User: One side of PhnN, the ribose 1,5-bisphosphate phosphokinase, shows an aspartate beside a surface made mostly of alanines. What would a small helical binder need there? These are the chains.
Target, PhnN: MKNGRLIAVVGPSGVGKDSVMEGLAAADPSLHLVRRTITRAPELGGEDYDAVSVAEFEDMAARGNFAVHWGAHDLQYGIPVSIQTVLAGGQDCLANFSRTALAAGDAAFAHFCVLNITARPETLAARLAARGRESDAQIAKRLAQASKPLPSELKVMTVSNDGALDATIAQALSLLQSVRA
Starting binder: QSLFEFFLEVYPGEPERALNVVQAVLEVRIRQAEEALERADEENAEEIRRELRALRRAYGRVYEEVREELARQ

Co-folded model of the target and the binder:
Amino acid sequence: MKNGRLIAVVGPSGVGKDSVMEGLAAADPSLHLVRRTITRAPELGGEDYDAVSVAEFEDMAARGNFAVHWGAHDLQYGIPVSIQTVLAGGQDCLANFSRTALAAGDAAFAHFCVLNITARPETLAARLAARGRESDAQIAKRLAQASKPLPSELKVMTVSNDGALDATIAQALSLLQSVRA
Amino acid sequence: QSLFEFFLEVYPGEPERALNVVQAVLEVRIRQAEEALERADEENAEEIRRELRALRRAYGRVYEEVREELARQ
Repeated sequence: MKNGRLIAVVGPSGVGKDSVMEGLAAADPSLHLVRRTITRAPELGGEDYDAVSVAEFEDMAARGNFAVHWGAHDLQYGIPVSIQTVLAGGQDCLANFSRTALAAGDAAFAHFCVLNITARPETLAARLAARGRESDAQIAKRLAQASKPLPSELKVMTVSNDGALDATIAQALSLLQSVRA
Repeated sequence: QSLFEFFLEVYPGEPERALNVVQAVLEVRIRQAEEALERADEENAEEIRRELRALRRAYGRVYEEVREELARQ
């Protein structure tokens, strides 16, 4: 049985990354949605993750509990090593990744590819403003970060999420299936 | 410093792109303030009305800010 792919999902804050990932997993039950470990306190809505303290995270990392871990936005993120067993069983995994973790993910997983979710600046800004959690300066910072390029050596599939979510999910599924070899 | 000035820093030399972003943000905030006003009790309604007036005034001024910036280029 072939190993499954680790499909790293990237996209700027406000792009709707969680909604696309949940929609993909619902539309294709063979996809395993990875549960990350994060040093952020649990929040209503958004991604479902295992919240731990910084001390707990560091202990888990020292024990080798993560296949990949990284820092971003003053938080720590980990992909559980247990997904290597899921991949070895031939199941594709979707995992929320920061751009800064892509090189480490590519090194850690035999079949690594990227699903890049994009949107126009006005779409991102409107979605961030609608949340009500970001100041104007934070929205501007997020837009500036969204313009940064991805490493050119990675296998990247790109979809836009400016329109209907269902259309984005259908496009993403089509890309994931067409590249499966 | 205005919302337009914040987003012009992200898109220097692109005042029309900054305009699109500012309009998108202000439209959301106006809609949210309108919805909040519908649900507000009398104690909170006047504060929301003041906010809504300020947002609508800022929205109306955005084209002047873009025009002024284009004139400087």

Reply: It needs a partner for that acid, D136, and nonpolar side chains sized for the alanines. None of the binders discussed here has been made or tested; structures and binding effects alike are computed. In the starting model, binder R29 forms a salt bridge with D136, and L3 and F6 also rest against it. F7 and V10 on helix 1 cover the target's I139, A140 and L143. On helix 2, V25 and V28 sit over A125, A126, A129 and A130, V21 meets P121 and L143, and N20 and A24 lie against E122. Q32's side chain hydrogen-bonds to the backbone of A130.

User: Round one makes two swaps, V10I on helix 1 and Q32N on helix 2. Does a bulkier residue at 10 help?

Reply: The pair is computed to be neither favorable nor unfavorable, so the baseline stays as it is. V10 touches A140, L143 and A144, while I10 keeps only A140. N32 loses the hydrogen bond to A130 and just grazes A129 and A130. Asparagine's shorter side chain may explain that loss, though the predicted cost is negligible.

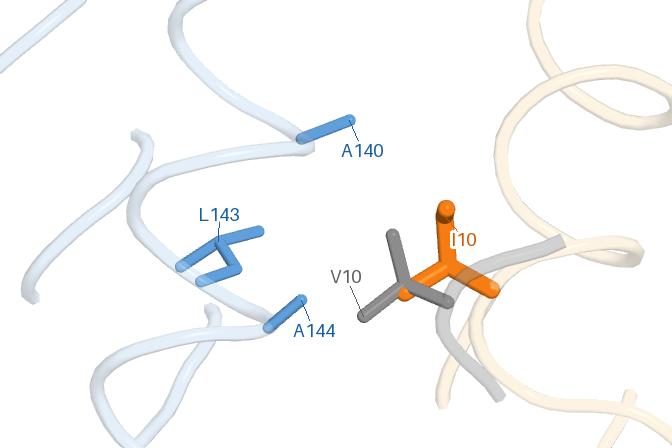
V10I, with the old side chain in gray, the new one in orange and the target's A140, L143 and A144 in blue. Throughout, dashed lines are the polar contacts of just the one model drawn; the text follows the consensus of the predictions, so the two can differ.

User: Next come V25I, in the middle of helix 2, and L70K, on helix 3. What happens?

Reply: This round is predicted to improve binding, and both swaps join the baseline. V25 touches the target's A125 and A129; I25 keeps both and adds I139. The larger nonpolar side chain probably covers more of the surface. Position 70 has no lasting contact with the target before or after, so the contacts give K70 no visible role, but the two swaps are not tested apart.

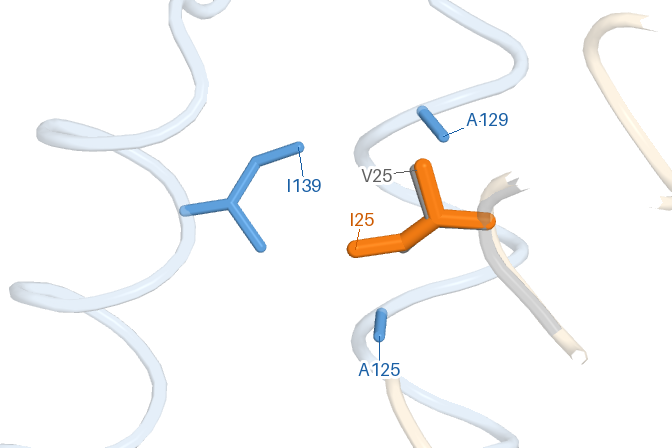
V25I beside the target's A125, A129 and I139.

User: Now F4A and F6A, both on helix 1. F6 lies against D136, A137 and A140. Can the site do without it?

Reply: Apparently it can: the round is computed to be about level with the baseline, which is kept. Position 4 has no lasting target contact either way, and A6 loses all of F6's. V21 also lets go of L143, and I25 of I139. In exchange, binder R17 reaches P121 and forms a salt bridge with E122, which may offset the losses.

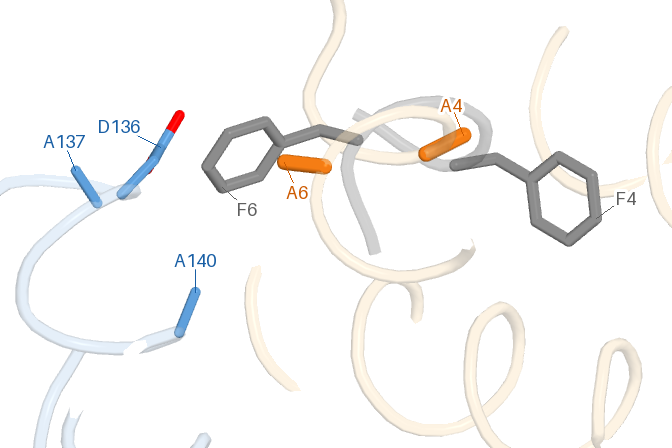
F4A and F6A, near the target's D136, A137 and A140.

User: What about F6I together with V28D? V28 sits among A126, A129 and A130.

Reply: Together they are predicted to impair binding severely, so neither is kept. I6 only brushes D136 and A140, and D28 holds on to A130 alone. I25 loses I139 and Q32 its hydrogen bond to A130, while V10 gains L143. A charged side chain among alanines is a likely part of the problem, but F6I could contribute too.

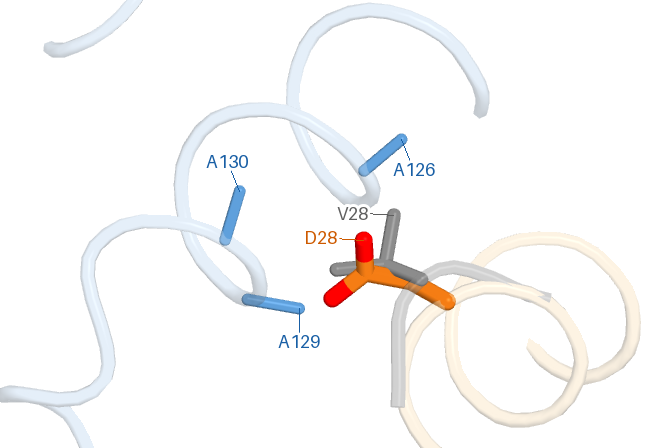
V28D against the target's A126, A129 and A130.

User: Then I25D and R29D, which put two acids on helix 2. How does that look?

Reply: Strongly unfavorable, by the computation, and the baseline stands. No reliable placement emerges for this variant, so its new contacts can't be described. In the baseline, I25 covers A125, A129 and I139, and R29 pairs with D136. An acid at 29 would face another acid, which probably hurts, though I25D may hurt as well.

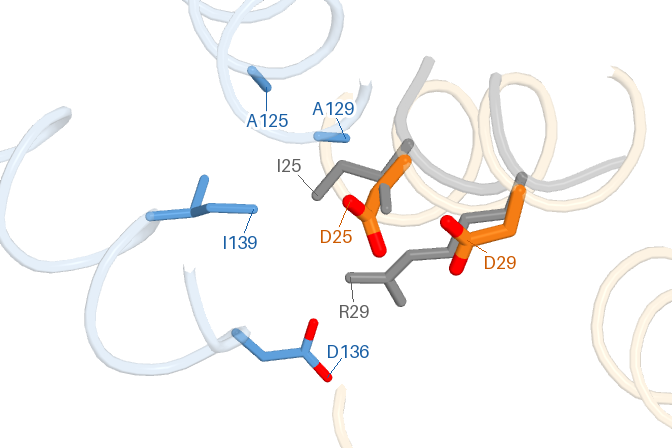
I25D and R29D, with the target's A125, A129, D136 and I139.

User: Suppose the nonpolar character stays but the shapes change, with I25M and V28W?

Reply: That pair is also predicted to impair binding by a wide margin, and it is dropped. The model again finds no dependable pose. What is at stake is I25's hold on A125, A129 and I139 and V28's on A126, A129 and A130. Tryptophan is far larger than valine and may not fit at 28, but the round can't separate it from I25M.

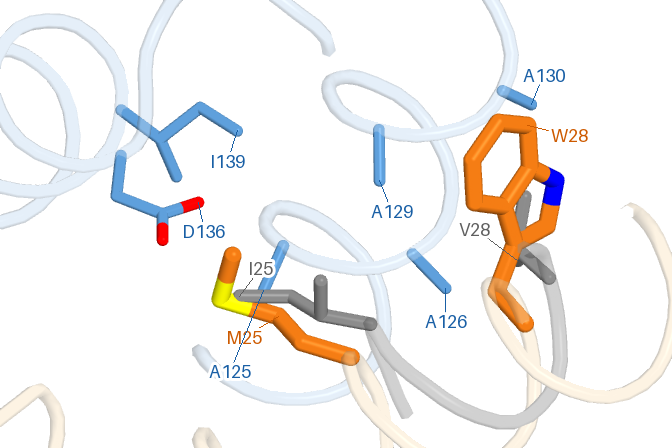
I25M and V28W around the target's A125, A126, A129, A130, D136 and I139.

User: F6Y and F7Y each add only a hydroxyl to a phenylalanine on helix 1. Is that a mild change?

Reply: Not in the predictions: the double swap is computed to be highly unfavorable, and both phenylalanines stay. F6 rests on D136, A137 and A140, and F7 on I139, A140 and L143. With two tyrosines the binder has no trustworthy position. A polar hydroxyl may be hard to accommodate against this mostly nonpolar surface, though the round doesn't say at which position.

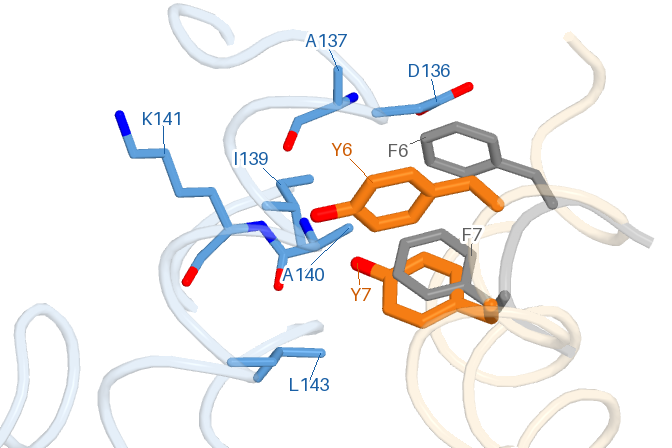
F6Y and F7Y near the target's D136, A137, I139, A140, K141 and L143.

User: Next, V21M and I25T, both on helix 2. Does the binder hold its place?

Reply: It doesn't, and the round is predicted to impair binding greatly, so the baseline is unchanged. The binder settles in a different pose. V21 touches P121 and L143, whereas M21 lands on D136 and I139. I25 covers A125, A129 and I139, whereas T25 ends up by P121 and E122. Threonine is smaller and more polar than isoleucine, which may loosen the original fit, but V21M could be responsible too.

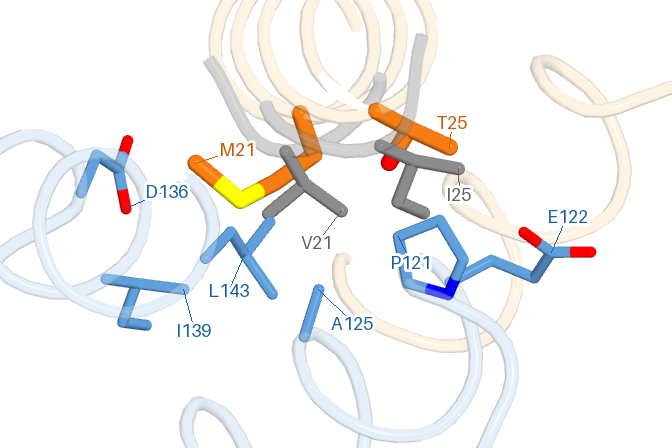
V21M and I25T, with the target's P121, E122, A125, D136, I139 and L143.

User: How about F7M with R29E, the second of which reverses the charge facing D136?

Reply: This one is computed to be unfavorable, though less drastically than several others, and it is not adopted. M7 keeps A140 and L143 but loses I139. E29 replaces the salt bridge with a negative charge close to D136. V21 also loses L143, and I25 loses A129 and I139. Repulsion between the two acids is a plausible cause, with F7M a possible contributor.

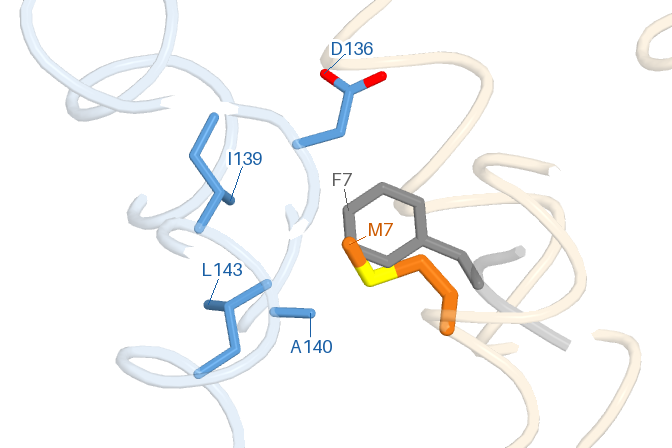
F7M beside the target's D136, I139, A140 and L143.

User: F6Y returns, this time with Y11F, at the loop after helix 1. Y11 touches L143. Does the new partner change the picture?

Reply: No, the combination is predicted to impair binding heavily, and the baseline keeps F6 and Y11. Y6 moves to A126, away from D136, A137 and A140, and F11 merely skims A129 and I139. V21 loses L143, A24 loses E122 and I25 loses I139. The tyrosine's added polarity at 6 may again be a poor match, but Y11F is not cleared.

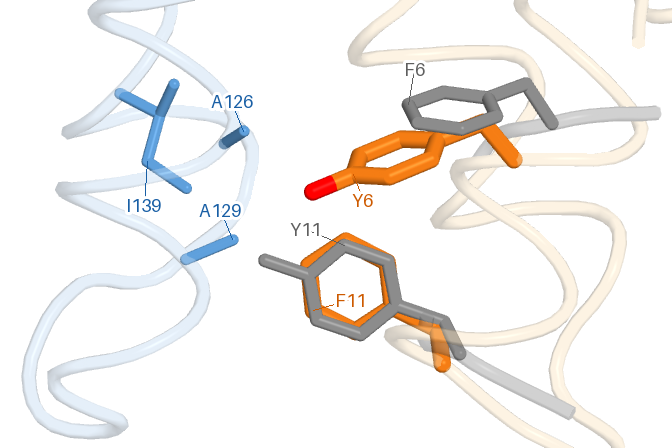
F6Y and Y11F, with the target's A126, A129 and I139.

User: What if the bulk on helix 2 is traded around, with I25V and V28I?

Reply: The trade is computed to be very unfavorable, so the baseline holds. V25 keeps A125 but loses A129 and I139, while I28 still touches A126, A129 and A130. Elsewhere V10 gains L143, V21 swaps L143 for E122, and R29's side chain hydrogen-bonds to the backbone of the target's E134. The smaller valine at 25 may leave part of the surface uncovered, yet the contacts don't fully explain so large a drop.

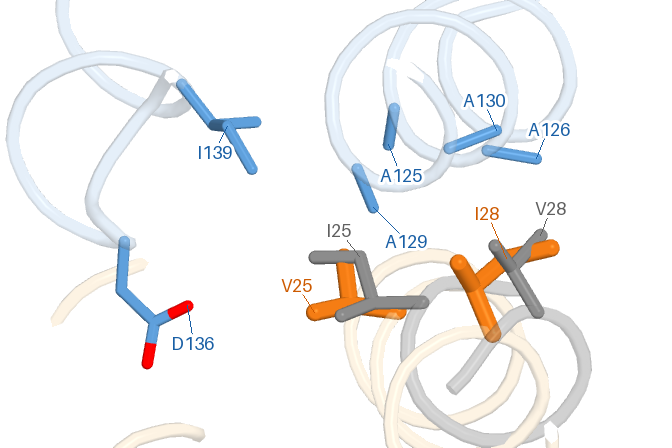
I25V and V28I over the target's A125, A126, A129, A130, D136 and I139.

User: I25V comes up again, now with V10D on helix 1. What does the acid do?

Reply: This pair is predicted to impair binding by a large amount, and it is left out. V10 rests on A140; D10 has only a faint touch on A144. V25 keeps A125 and A129 but loses I139, and R17 picks up P121. A charge placed where a nonpolar side chain met alanine is a likely cost, though I25V may add its own.

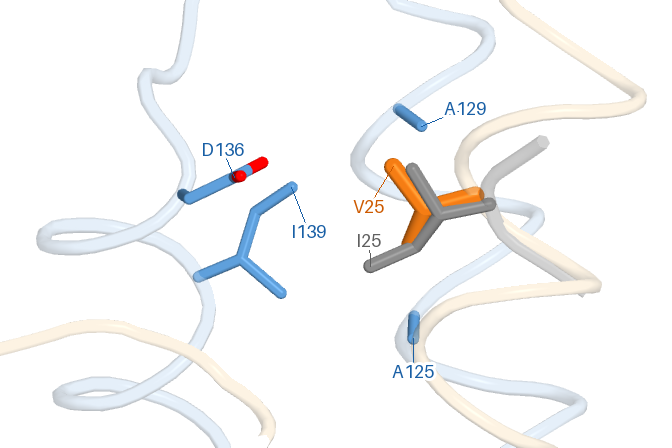
I25V by the target's A125, A129, D136 and I139.

User: I25A and V66A both trim side chains, the second on helix 3. Is position 25 that sensitive to size?

Reply: It may be: the round is computed to be strongly unfavorable, and I25 and V66 remain. V66 has no lasting target contact in the baseline, while I25 covers A125, A129 and I139. The variant has no reliable pose to inspect. Alanine is probably too small to fill isoleucine's place, but a role for V66A can't be excluded.

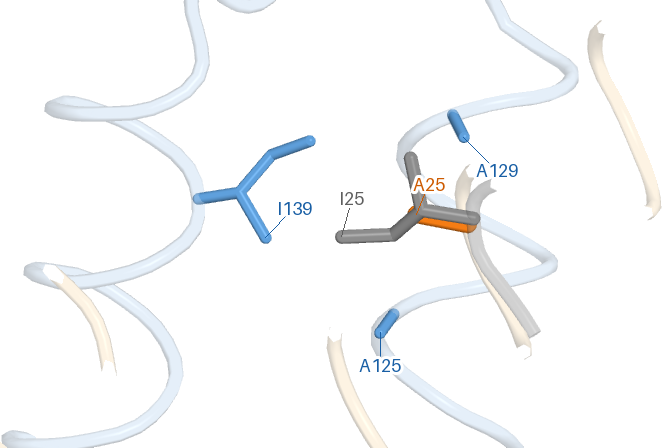
I25A near the target's A125, A129 and I139.

User: Now L3N, at the start of helix 1, with V21F on helix 2. Could asparagine suit D136 better than leucine does?

Reply: The predictions give no support for that: the pair is expected to impair binding badly, and the baseline is retained. L3 rests on D136, and V21 on P121 and L143. No dependable pose comes back, so any new contact is unknown. Phenylalanine may be too large for V21's place, but the blame can't be divided.

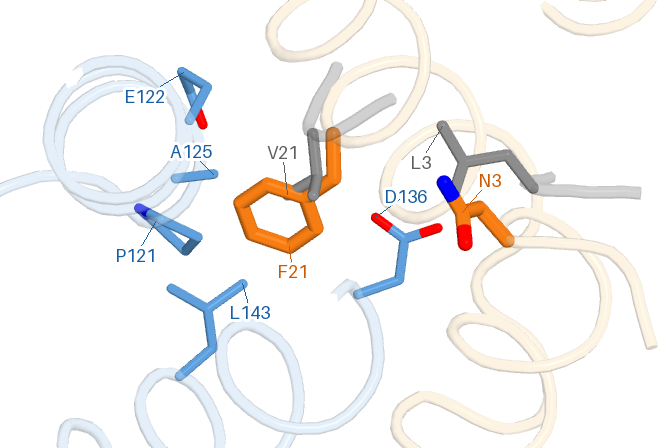
L3N and V21F, with the target's P121, E122, A125, D136 and L143.

User: Then F6M and R17Q. F6 touches D136, A137 and A140, and R17 has only a glancing contact with P121. What do these do?

Reply: They are predicted to improve binding, and both enter the baseline. M6 keeps D136 and A140 and gives up A137. Q17 now sits firmly against P121, and V10 gains L143, while I25 loses I139. Methionine is flexible and still nonpolar, which may suit this spot, but the gain belongs to the pair.

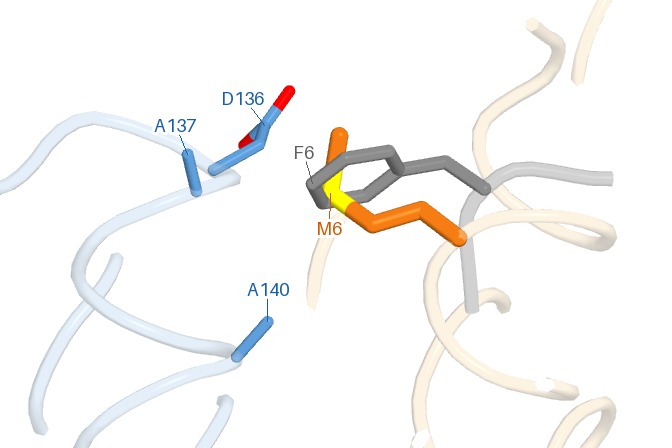
F6M beside the target's D136, A137 and A140.

User: On that new baseline, try L3N again, with R29I. Can a nonpolar residue replace the arginine?

Reply: The swap is computed to be profoundly unfavorable, and L3 and R29 stay. They are the two residues that meet D136 alongside M6, and the variant yields no trustworthy pose. Isoleucine has no charge to pair with the aspartate, which probably matters, though L3N changes a contact with the same residue.

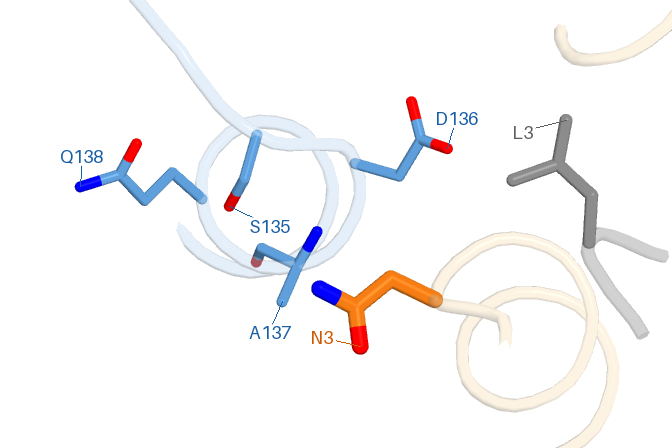
L3N near the target's S135, D136, A137 and Q138.

User: Which design stands at the end, and how does it compare with the start?

Reply: The best is the baseline from the F6M and R17Q round, which also carries V25I and L70K. It is predicted to bind far better than the starting design, and its modelled interface is confident.
Best design: QSLFEMFLEVYPGEPEQALNVVQAILEVRIRQAEEALERADEENAEEIRRELRALRRAYGRVYEEVREEKARQ

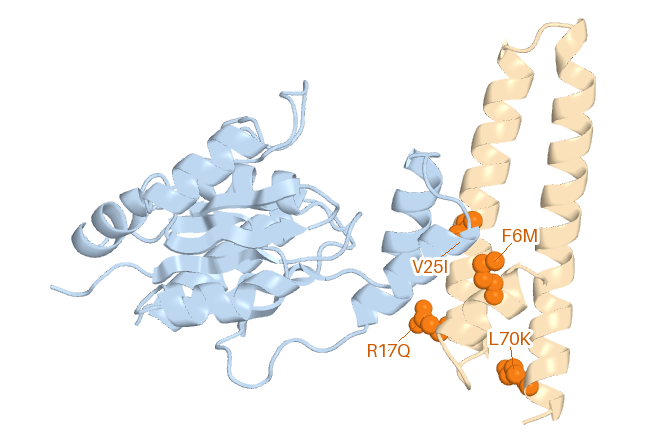
The whole complex, with PhnN in pale blue, the binder in pale orange and the side chains that differ from the start as orange spheres.

User: So what does this target want from a binder?

Reply: The predictions favor a positive charge facing D136. R29 supplies it, and D, E and I there all come out worse, each alongside another swap. L3 also meets D136, and both rounds with asparagine there fail.

Against the alanines, they favor nonpolar side chains of the right size. Isoleucine is the best choice seen at 25; V, A, T, M and D all appear in losing pairs. Valine is the safest at 28, where D, W and I do badly in company. Position 21 also keeps its valine, since M and F both sit in failed rounds.

On helix 1, F7 covers I139, A140 and L143, and neither Y nor M improves on it in combination. Position 6 is more forgiving: methionine is in a winning pair and alanine in a neutral one, but tyrosine fails twice and isoleucine once. Position 10 accepts V or I, while aspartate there is in a losing pair. Q17 against P121 looks helpful, though it was tried only with F6M.

The things to avoid are acids near D136, charges among the alanines, and large changes of size at 25 and 28. Because every round pairs two swaps, these are leanings for single positions, not proofs.